Side-chain swaps in an antibody Fv against UPF0235 protein ENN35_05665

The target is the bacterial UPF0235 protein ENN35_05665: MLHITEKNGGVIFAVRVLPRSSRSEIAGLHGGALKVRITAAPVEGKANEACVACIADFLGVPKSRVEIIAGSTAKNKRLFVAGMTRTQVESRINDL

The starting Fv, numbered sequentially along its heavy (H:) and light (L:) chains, is: VH: QVQLQQSGAELVRPGTSVKISCKASGYTFTDYNIGWVKQRPGHGLEWIGDIWPLLGNTNYNEKFKGKATLTADTSSSTAYMQLSSLTSEDSAVYFCATYRGLISYWGQGTTLTVSS VL: DIQMTQSSSSFSVSLGDRTTITCKASEDIEGLLAWFQQKPGNAPRLLISGDNKLHTGVPSRFSGSGSGKDYTLSITSLQTEDVATYYCQQFHGDSYTFGGGTKLEIK

Predicted complex (target, then binder):
Amino acid sequence: MLHITEKNGGVIFAVRVLPRSSRSEIAGLHGGALKVRITAAPVEGKANEACVACIADFLGVPKSRVEIIAGSTAKNKRLFVAGMTRTQVESRINDL
Amino acid sequence: QVQLQQSGAELVRPGTSVKISCKASGYTFTDYNIGWVKQRPGHGLEWIGDIWPLLGNTNYNEKFKGKATLTADTSSSTAYMQLSSLTSEDSAVYFCATYRGLISYWGQGTTLTVSS
Amino acid sequence: DIQMTQSSSSFSVSLGDRTTITCKASEDIEGLLAWFQQKPGNAPRLLISGDNKLHTGVPSRFSGSGSGKDYTLSITSLQTEDVATYYCQQFHGDSYTFGGGTKLEIK
Repeated sequence: MLHITEKNGGVIFAVRVLPRSSRSEIAGLHGGALKVRITAAPVEGKANEACVACIADFLGVPKSRVEIIAGSTAKNKRLFVAGMTRTQVESRINDL
Repeated sequence: QVQLQQSGAELVRPGTSVKISCKASGYTFTDYNIGWVKQRPGHGLEWIGDIWPLLGNTNYNEKFKGKATLTADTSSSTAYMQLSSLTSEDSAVYFCATYRGLISYWGQGTTLTVSS
Repeated sequence: DIQMTQSSSSFSVSLGDRTTITCKASEDIEGLLAWFQQKPGNAPRLLISGDNKLHTGVPSRFSGSGSGKDYTLSITSLQTEDVATYYCQQFHGDSYTFGGGTKLEIK
């Protein structure tokens, strides 16, 4: 189950990034984090851009609303998504 | 540019109430929380609470429950903090701030003086 | 509530020197910390948030580091405009708490 914190006008949750995958996709839940596969190499800027893009697409929000707020150099990251509620994120996860 | 313009200084008597305003501009008011912070000399910065204008939900520091009431008017892009049952301990500078993810922008501060 | 402790309330540093300001959380805050600068008569100014993200217009001589409970703000090549009080703030929990502040003076 994903732990989602509502604060700062949005939601905060954990993501685990799996770089160098064959495709970009949301790969389910693992250890309280949302697994995100990306095709980009684990070069900080490119992997982070791909992670943000994948999450934004999954949640149906513009990339400008998605920000990595911790772990930008690590596979385990914390993301903030502006203008969403816990229920909205849970709904998208349930549709996987 | 993001701007938060607060109402002017207040001089009030103990036992009364005051309402401080914080007018936002330069961004979509309903997308981000407005938080309120108290600063007294020698006491640093204390978070009072915040409000998310989109849904109107609030989150308060336990120390300020019953003291502060936060509201927002989306039609005027203005947040309000009412402080009740004022005492000399409420004399402080009060700031509003908006938290756009990790980035915060602050109002100029409102000085409140509670004097008998 | 997560308590934030800045062990030094003030200290003096020579112009051009490097200095560090420390902040300790009562529990793991997972990097969810911000640093603010405040000069007398002004509102606090965000310097660094989260994963060492400099706010727009903040000079590169400012940097943040740390993890878990222990965090540090570094200022290299100290300038006269860096005279201020510096606060850490956690945003990990449901509440926000600030450190007590560290006043930086030039000797």

Every structure and outcome described here is a computed prediction, and none has been measured at the bench.

The first mutant carries H:D31S, in CDR-H1, where the aspartate forms a salt bridge with target R65. The binder bearing this swap is predicted to engage the target less tightly than the starting design, which remains the current lead. No reliable pose emerges for the mutant. Serine is shorter and uncharged, so loss of the pairing with the arginine is the likely cause.

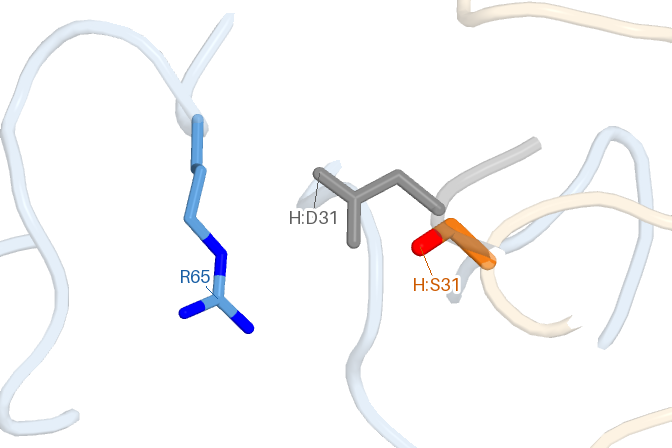
H:D31S near target R65, with the old side chain in gray, the new one in orange and the target in blue. These views use one predicted model apiece and draw its polar contacts as dashes; some don't hold up in repeat predictions, and the text doesn't count them.

The swap H:N33D alters a CDR-H1 asparagine that rests against target N8 and hydrogen bonds to the backbone of target G9. With it, the modelled complex seems more loosely bound, and the current lead stands. The new contacts are uncertain. Aspartate keeps the shape of asparagine but trades a hydrogen bond donor for a negative charge, which these particular surroundings may accommodate poorly.

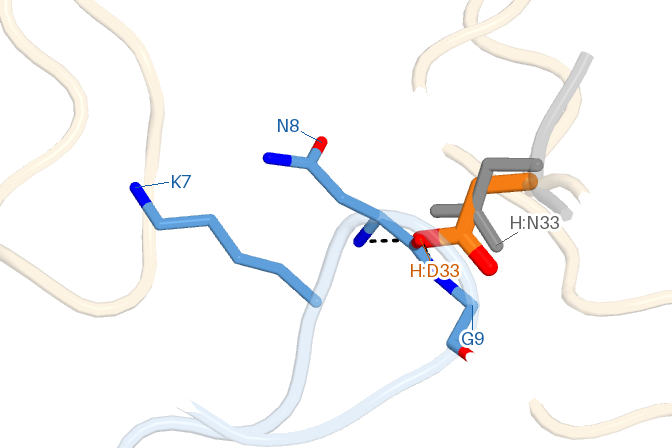
H:N33D beside target K7, N8 and G9.

In CDR-L3, L:H92F replaces a histidine that only grazes target K7. The computed verdict is detrimental, and the mutant is set aside. Phenylalanine keeps a flat ring while removing its polar nitrogens, but with so little contact beforehand and no dependable pose afterward, the contacts do not explain the loss.

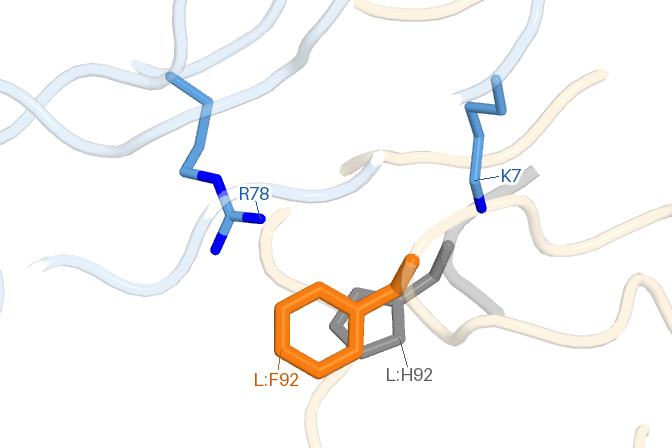
L:H92F with target K7 and R78.

The swap L:H92D puts a short acidic side chain in place of the same histidine at the edge of target K7. This binder is expected to engage the target far less tightly than the current lead and is not kept. Its placement cannot be determined with confidence. Since aspartate fares worse than phenylalanine, the site may prefer a ring to a small charged group, even with a target lysine nearby.

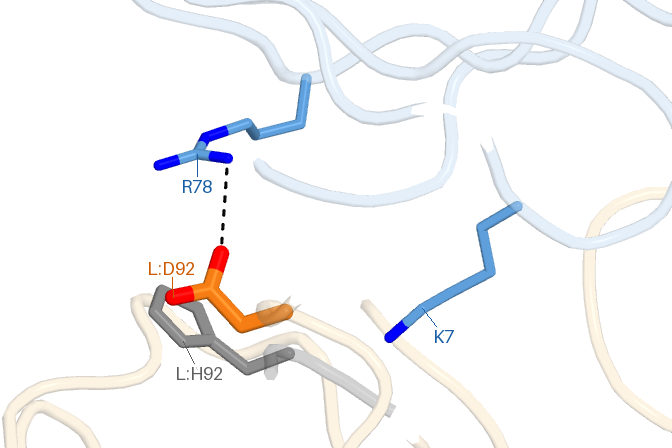
L:H92D with target K7 and R78.

The next mutant combines H:N57Y, L:L32I and L:F91E. In the current lead, H:N57 in CDR-H2 brushes target E6, L:L32 in CDR-L1 lies against target I69, and L:F91 in CDR-L3 hydrogen bonds through its backbone to target K7. With these swaps, the predicted complex seems more loosely bound, and none is retained. There is no trustworthy pose to inspect. The bulkier tyrosine, the altered branching of isoleucine or the exchange of a ring for a charge could each disturb the fit, and their effects cannot be separated.

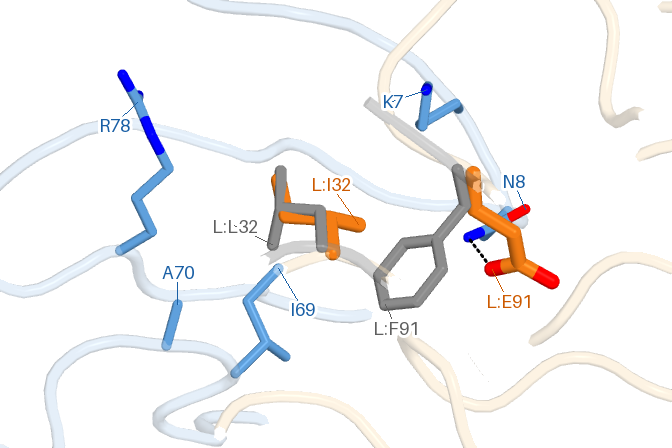
L:F91E and L:L32I among target K7, N8, I69, A70 and R78.

In CDR-L2, L:D51E lengthens an acidic side chain by one methylene group. The aspartate makes a backbone-to-backbone hydrogen bond with target I69, sits against target A70, and hydrogen bonds to both the backbone and side chain of target S72. The swap is predicted to be essentially inconsequential, so the current lead keeps aspartate.

Glutamate gives up the contacts with target I69 and A70, but preserves the bonds to S72, presses against that residue and reaches the backbone of target G71. Elsewhere, H:R100 meets target F80 and H:G101 forms a backbone hydrogen bond with target N8. Gains and losses appear to balance.

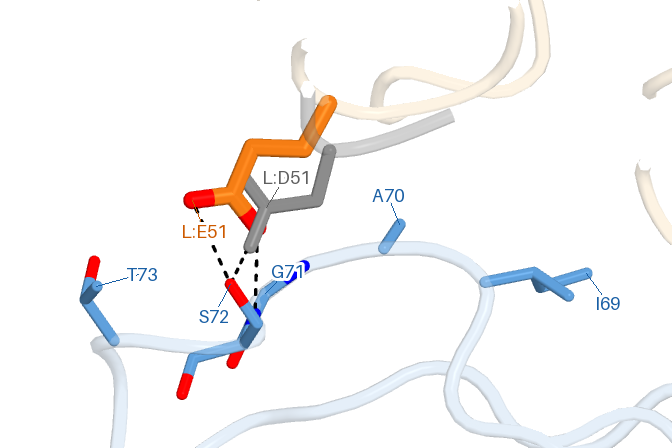
L:D51E along the target stretch from I69 to T73.

The swap L:D51S instead shortens and neutralizes this aspartate, the partner of target I69, A70 and S72. The resulting binder is predicted to engage the target less tightly than the current lead and is dropped. Its pose is unresolved, but comparison with glutamate suggests that the target loop around S72 favors a carboxylate, whose hydrogen bonds a small hydroxyl cannot easily replace.

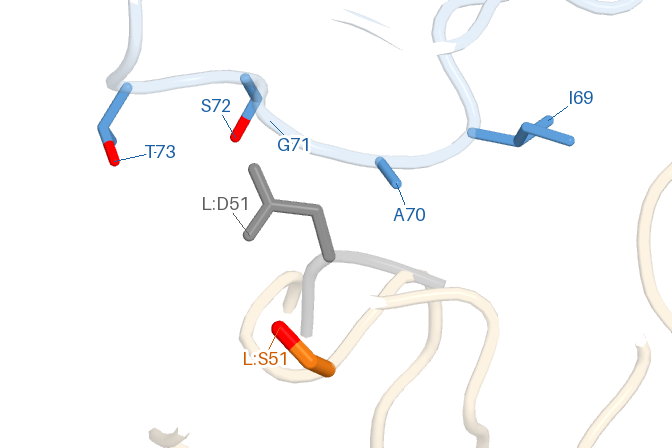
L:D51S along the target stretch from I69 to T73.

In CDR-L3, L:Y96W replaces a tyrosine that lies against target K7 and N8 and hydrogen bonds to N8. With tryptophan, the modelled complex seems more loosely bound, so tyrosine stays. No clear arrangement is found for the mutant. The larger ring lacks the tyrosine hydroxyl and may both crowd the target loop and forfeit the hydrogen bond.

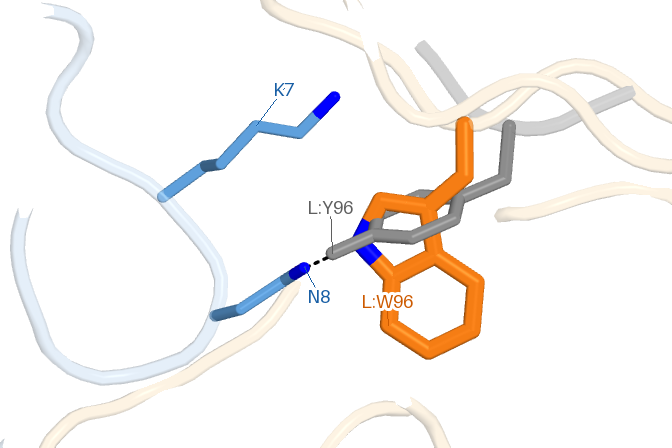
L:Y96W beside target K7 and N8.

The swap L:G31R adds a long, positively charged side chain to CDR-L1, at a glycine with no consistent target contact. The computed verdict is detrimental, and the current lead is unchanged. The mutant has no settled pose, and the contacts offer no explanation. One possibility is that the loop needs the small size or backbone freedom of glycine.

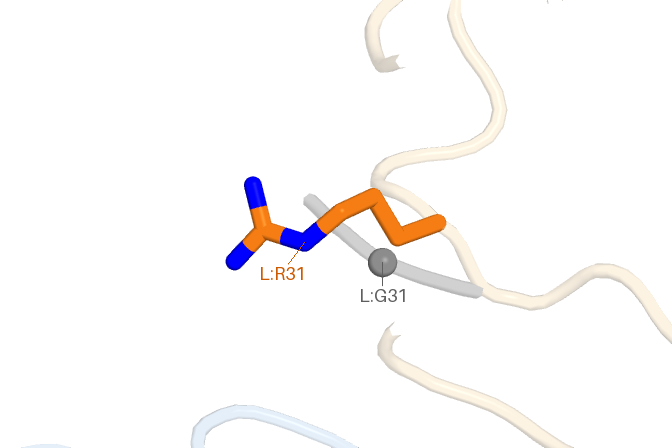
L:G31R, with no target residue close enough to be drawn.

Another mutant brings together H:N33D, H:N57R and L:H92F. Before the swaps, H:N33 touches target N8 and bonds to the backbone of target G9, while H:N57 and L:H92 only skim target E6 and K7, respectively. The binder bearing all three is predicted to engage the target more tightly than the current lead, and it takes over that role.

H:R57 now forms a salt bridge with target E6. H:D33 lies against target N8 and hydrogen bonds to its backbone, and L:F92 lightly touches target T5, K7 and R78. Nearby, H:W52 gains contact with target E6 and loses it with T85. The salt bridge is a plausible contributor, especially as the other two swaps were each unfavorable alone. However, H:N57R has not been tested by itself, so the gain belongs to the combination.

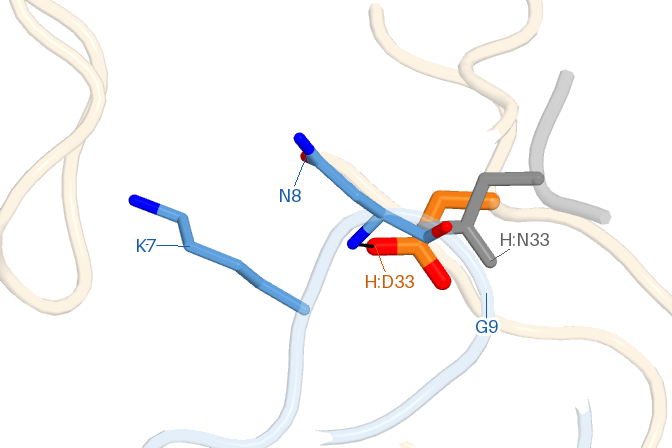
H:N33D in the triple mutant, with target K7, N8 and G9.

The swap H:Y32G removes an aromatic side chain from CDR-H1. This tyrosine lay against target A82 in the starting design, but in the current lead it merely grazes target N8 and G9. With glycine, the modelled complex seems far more tightly bound, and this mutant becomes the current lead.

The glycine itself has equally faint contact with target N8 and G9. The changes appear at other positions: H:D33 adds a hydrogen bond to the backbone of target G9, and H:W52 regains target T85. Removing the ring probably gives the loop room or flexibility to seat its neighbors better, so a position can matter greatly while hardly touching the target.

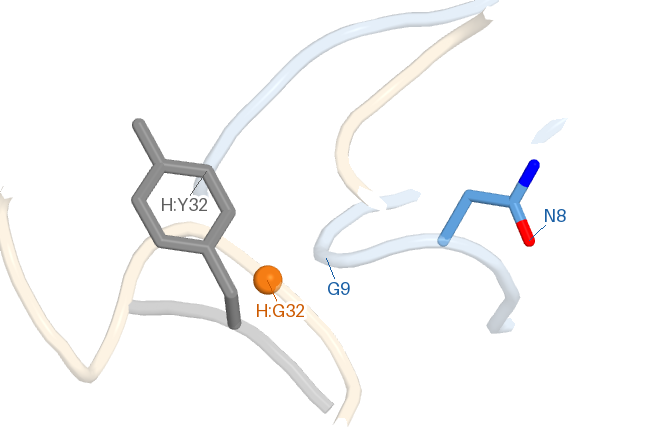
H:Y32G near target N8 and G9.

In CDR-H3, H:R100L puts a hydrophobic side chain in place of an arginine that has only glancing contact with target N8. The predicted verdict is strongly detrimental, and arginine is retained. Leucine finds no stable partner on the target, and the pose shifts. Although L:D51 gains packing against target S72, H:G101 loses its backbone hydrogen bond with target N8, H:L55 leaves target T85, and H:L102 leaves target E67. The arginine may help hold CDR-H3 in a shape that positions the wider interface.

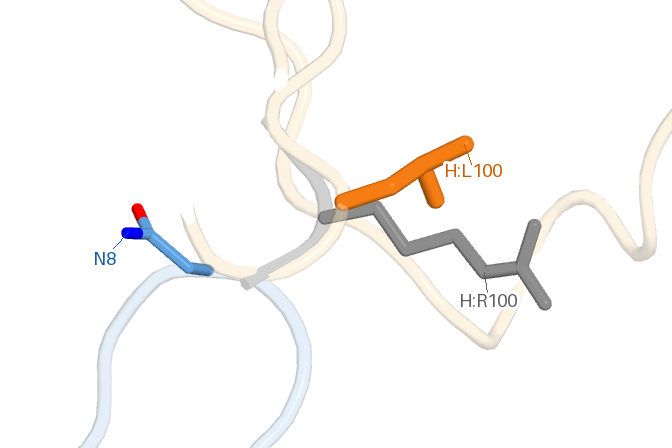
H:R100L near target N8.

The adjacent swap H:Y99E replaces a CDR-H3 tyrosine that rests on target N8. This binder is expected to engage the target about as tightly as the current lead, which keeps its tyrosine. Glutamate also rests on N8, suggesting that the contact does not require a ring. Around target K7, a salt bridge from H:D50 and a backbone hydrogen bond from L:D94 replace backbone bonds from L:G93 and L:S95, while H:L102 loses touch with target E67. These exchanges seem to cancel out.

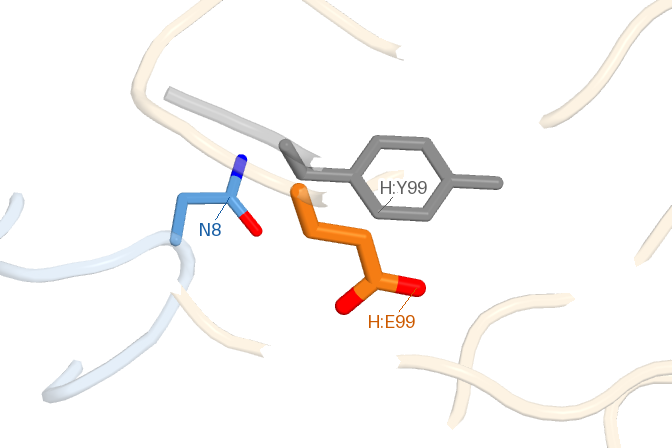
H:Y99E beside target N8.

Also in CDR-H3, H:L102R changes a leucine that lies against target E67 and I69. With arginine, the computed complex seems far more loosely bound, and the swap is rejected. The arginine forms a salt bridge with E67 and still touches I69, while H:R57 loses a hydrogen bond to the backbone of target E6. The new bridge probably fails to repay the cost of stripping water from a charged group beside the hydrophobic I69, though the contacts alone do not account for so large a loss.

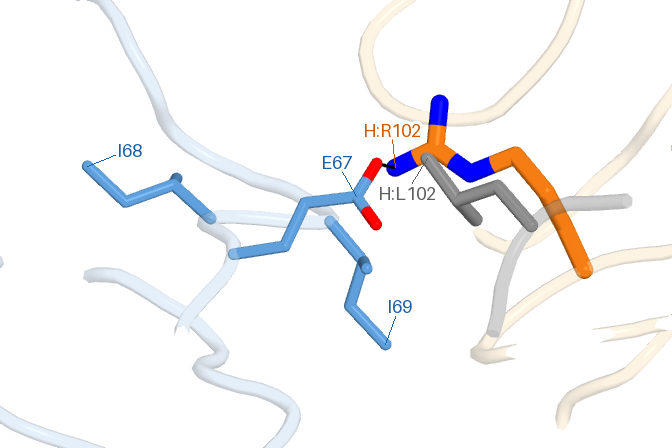
H:L102R with target E67, I68 and I69.

In CDR-H2, H:L55I moves the branch point of a hydrophobic side chain that sits against target T85. The computed verdict is beneficial, and the mutant becomes the current lead. Isoleucine keeps the contact with T85. New packing appears between H:R57 and target E6, L:E30 and target R78, and L:F91 and target K7, while H:L102 parts from target E67. Branching nearer the backbone may subtly adjust how the Fv sits, improving the fit across both chains.

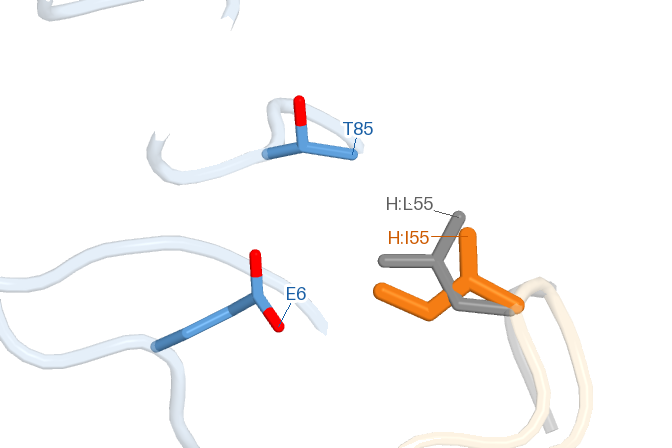
H:L55I with target E6 and T85.

The best design overall, predicted to bind far more tightly than the starting Fv and with a confidently modelled interface, carries H:Y32G, H:N33D, H:L55I, H:N57R and L:H92F: VH: QVQLQQSGAELVRPGTSVKISCKASGYTFTDGDIGWVKQRPGHGLEWIGDIWPLIGRTNYNEKFKGKATLTADTSSSTAYMQLSSLTSEDSAVYFCATYRGLISYWGQGTTLTVSS VL: DIQMTQSSSSFSVSLGDRTTITCKASEDIEGLLAWFQQKPGNAPRLLISGDNKLHTGVPSRFSGSGSGKDYTLSITSLQTEDVATYYCQQFFGDSYTFGGGTKLEIK

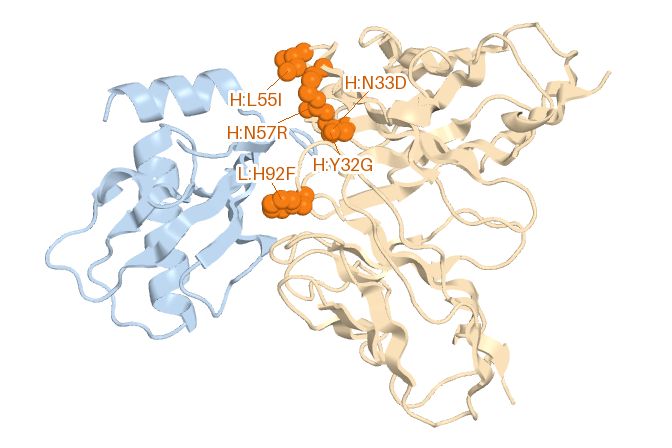
The whole final complex, with the target in pale blue, the binder in pale orange and the side chains that differ from the start as orange spheres.

The predictions favor a binder that surrounds the target segment from E6 to G10 with hydrogen bonds and close packing. H:R57 pairs with target E6, H:D33 bonds to the backbone of target N8 and G9, and H:G101 and the tyrosine L:Y96 also bond to N8. The CDR-L3 backbone at L:F91, L:G93 and L:S95 holds target K7. Aspartate at H:33, arginine at H:57 and phenylalanine at L:92 are favored as a set, with glycine at H:32, while H:99 accepts tyrosine or glutamate.

Beyond that segment, the predictions favor hydrophobic side chains at H:W52 and H:I55 against target T85, and at H:L102 and L:L32 against target I69. L:51 does best with an acidic side chain facing target S72, and L:E30 and L:K53 supply opposite charges for target R78 and E67. The swaps to avoid most, by these predictions, are arginine at H:102, leucine at H:100 and aspartate at L:92, followed by serine at H:31 or L:51, tryptophan at L:96 and arginine at L:31. A nearby opposite charge on this target is not enough to justify a charged side chain, and a binder residue with little direct contact is not necessarily free to change.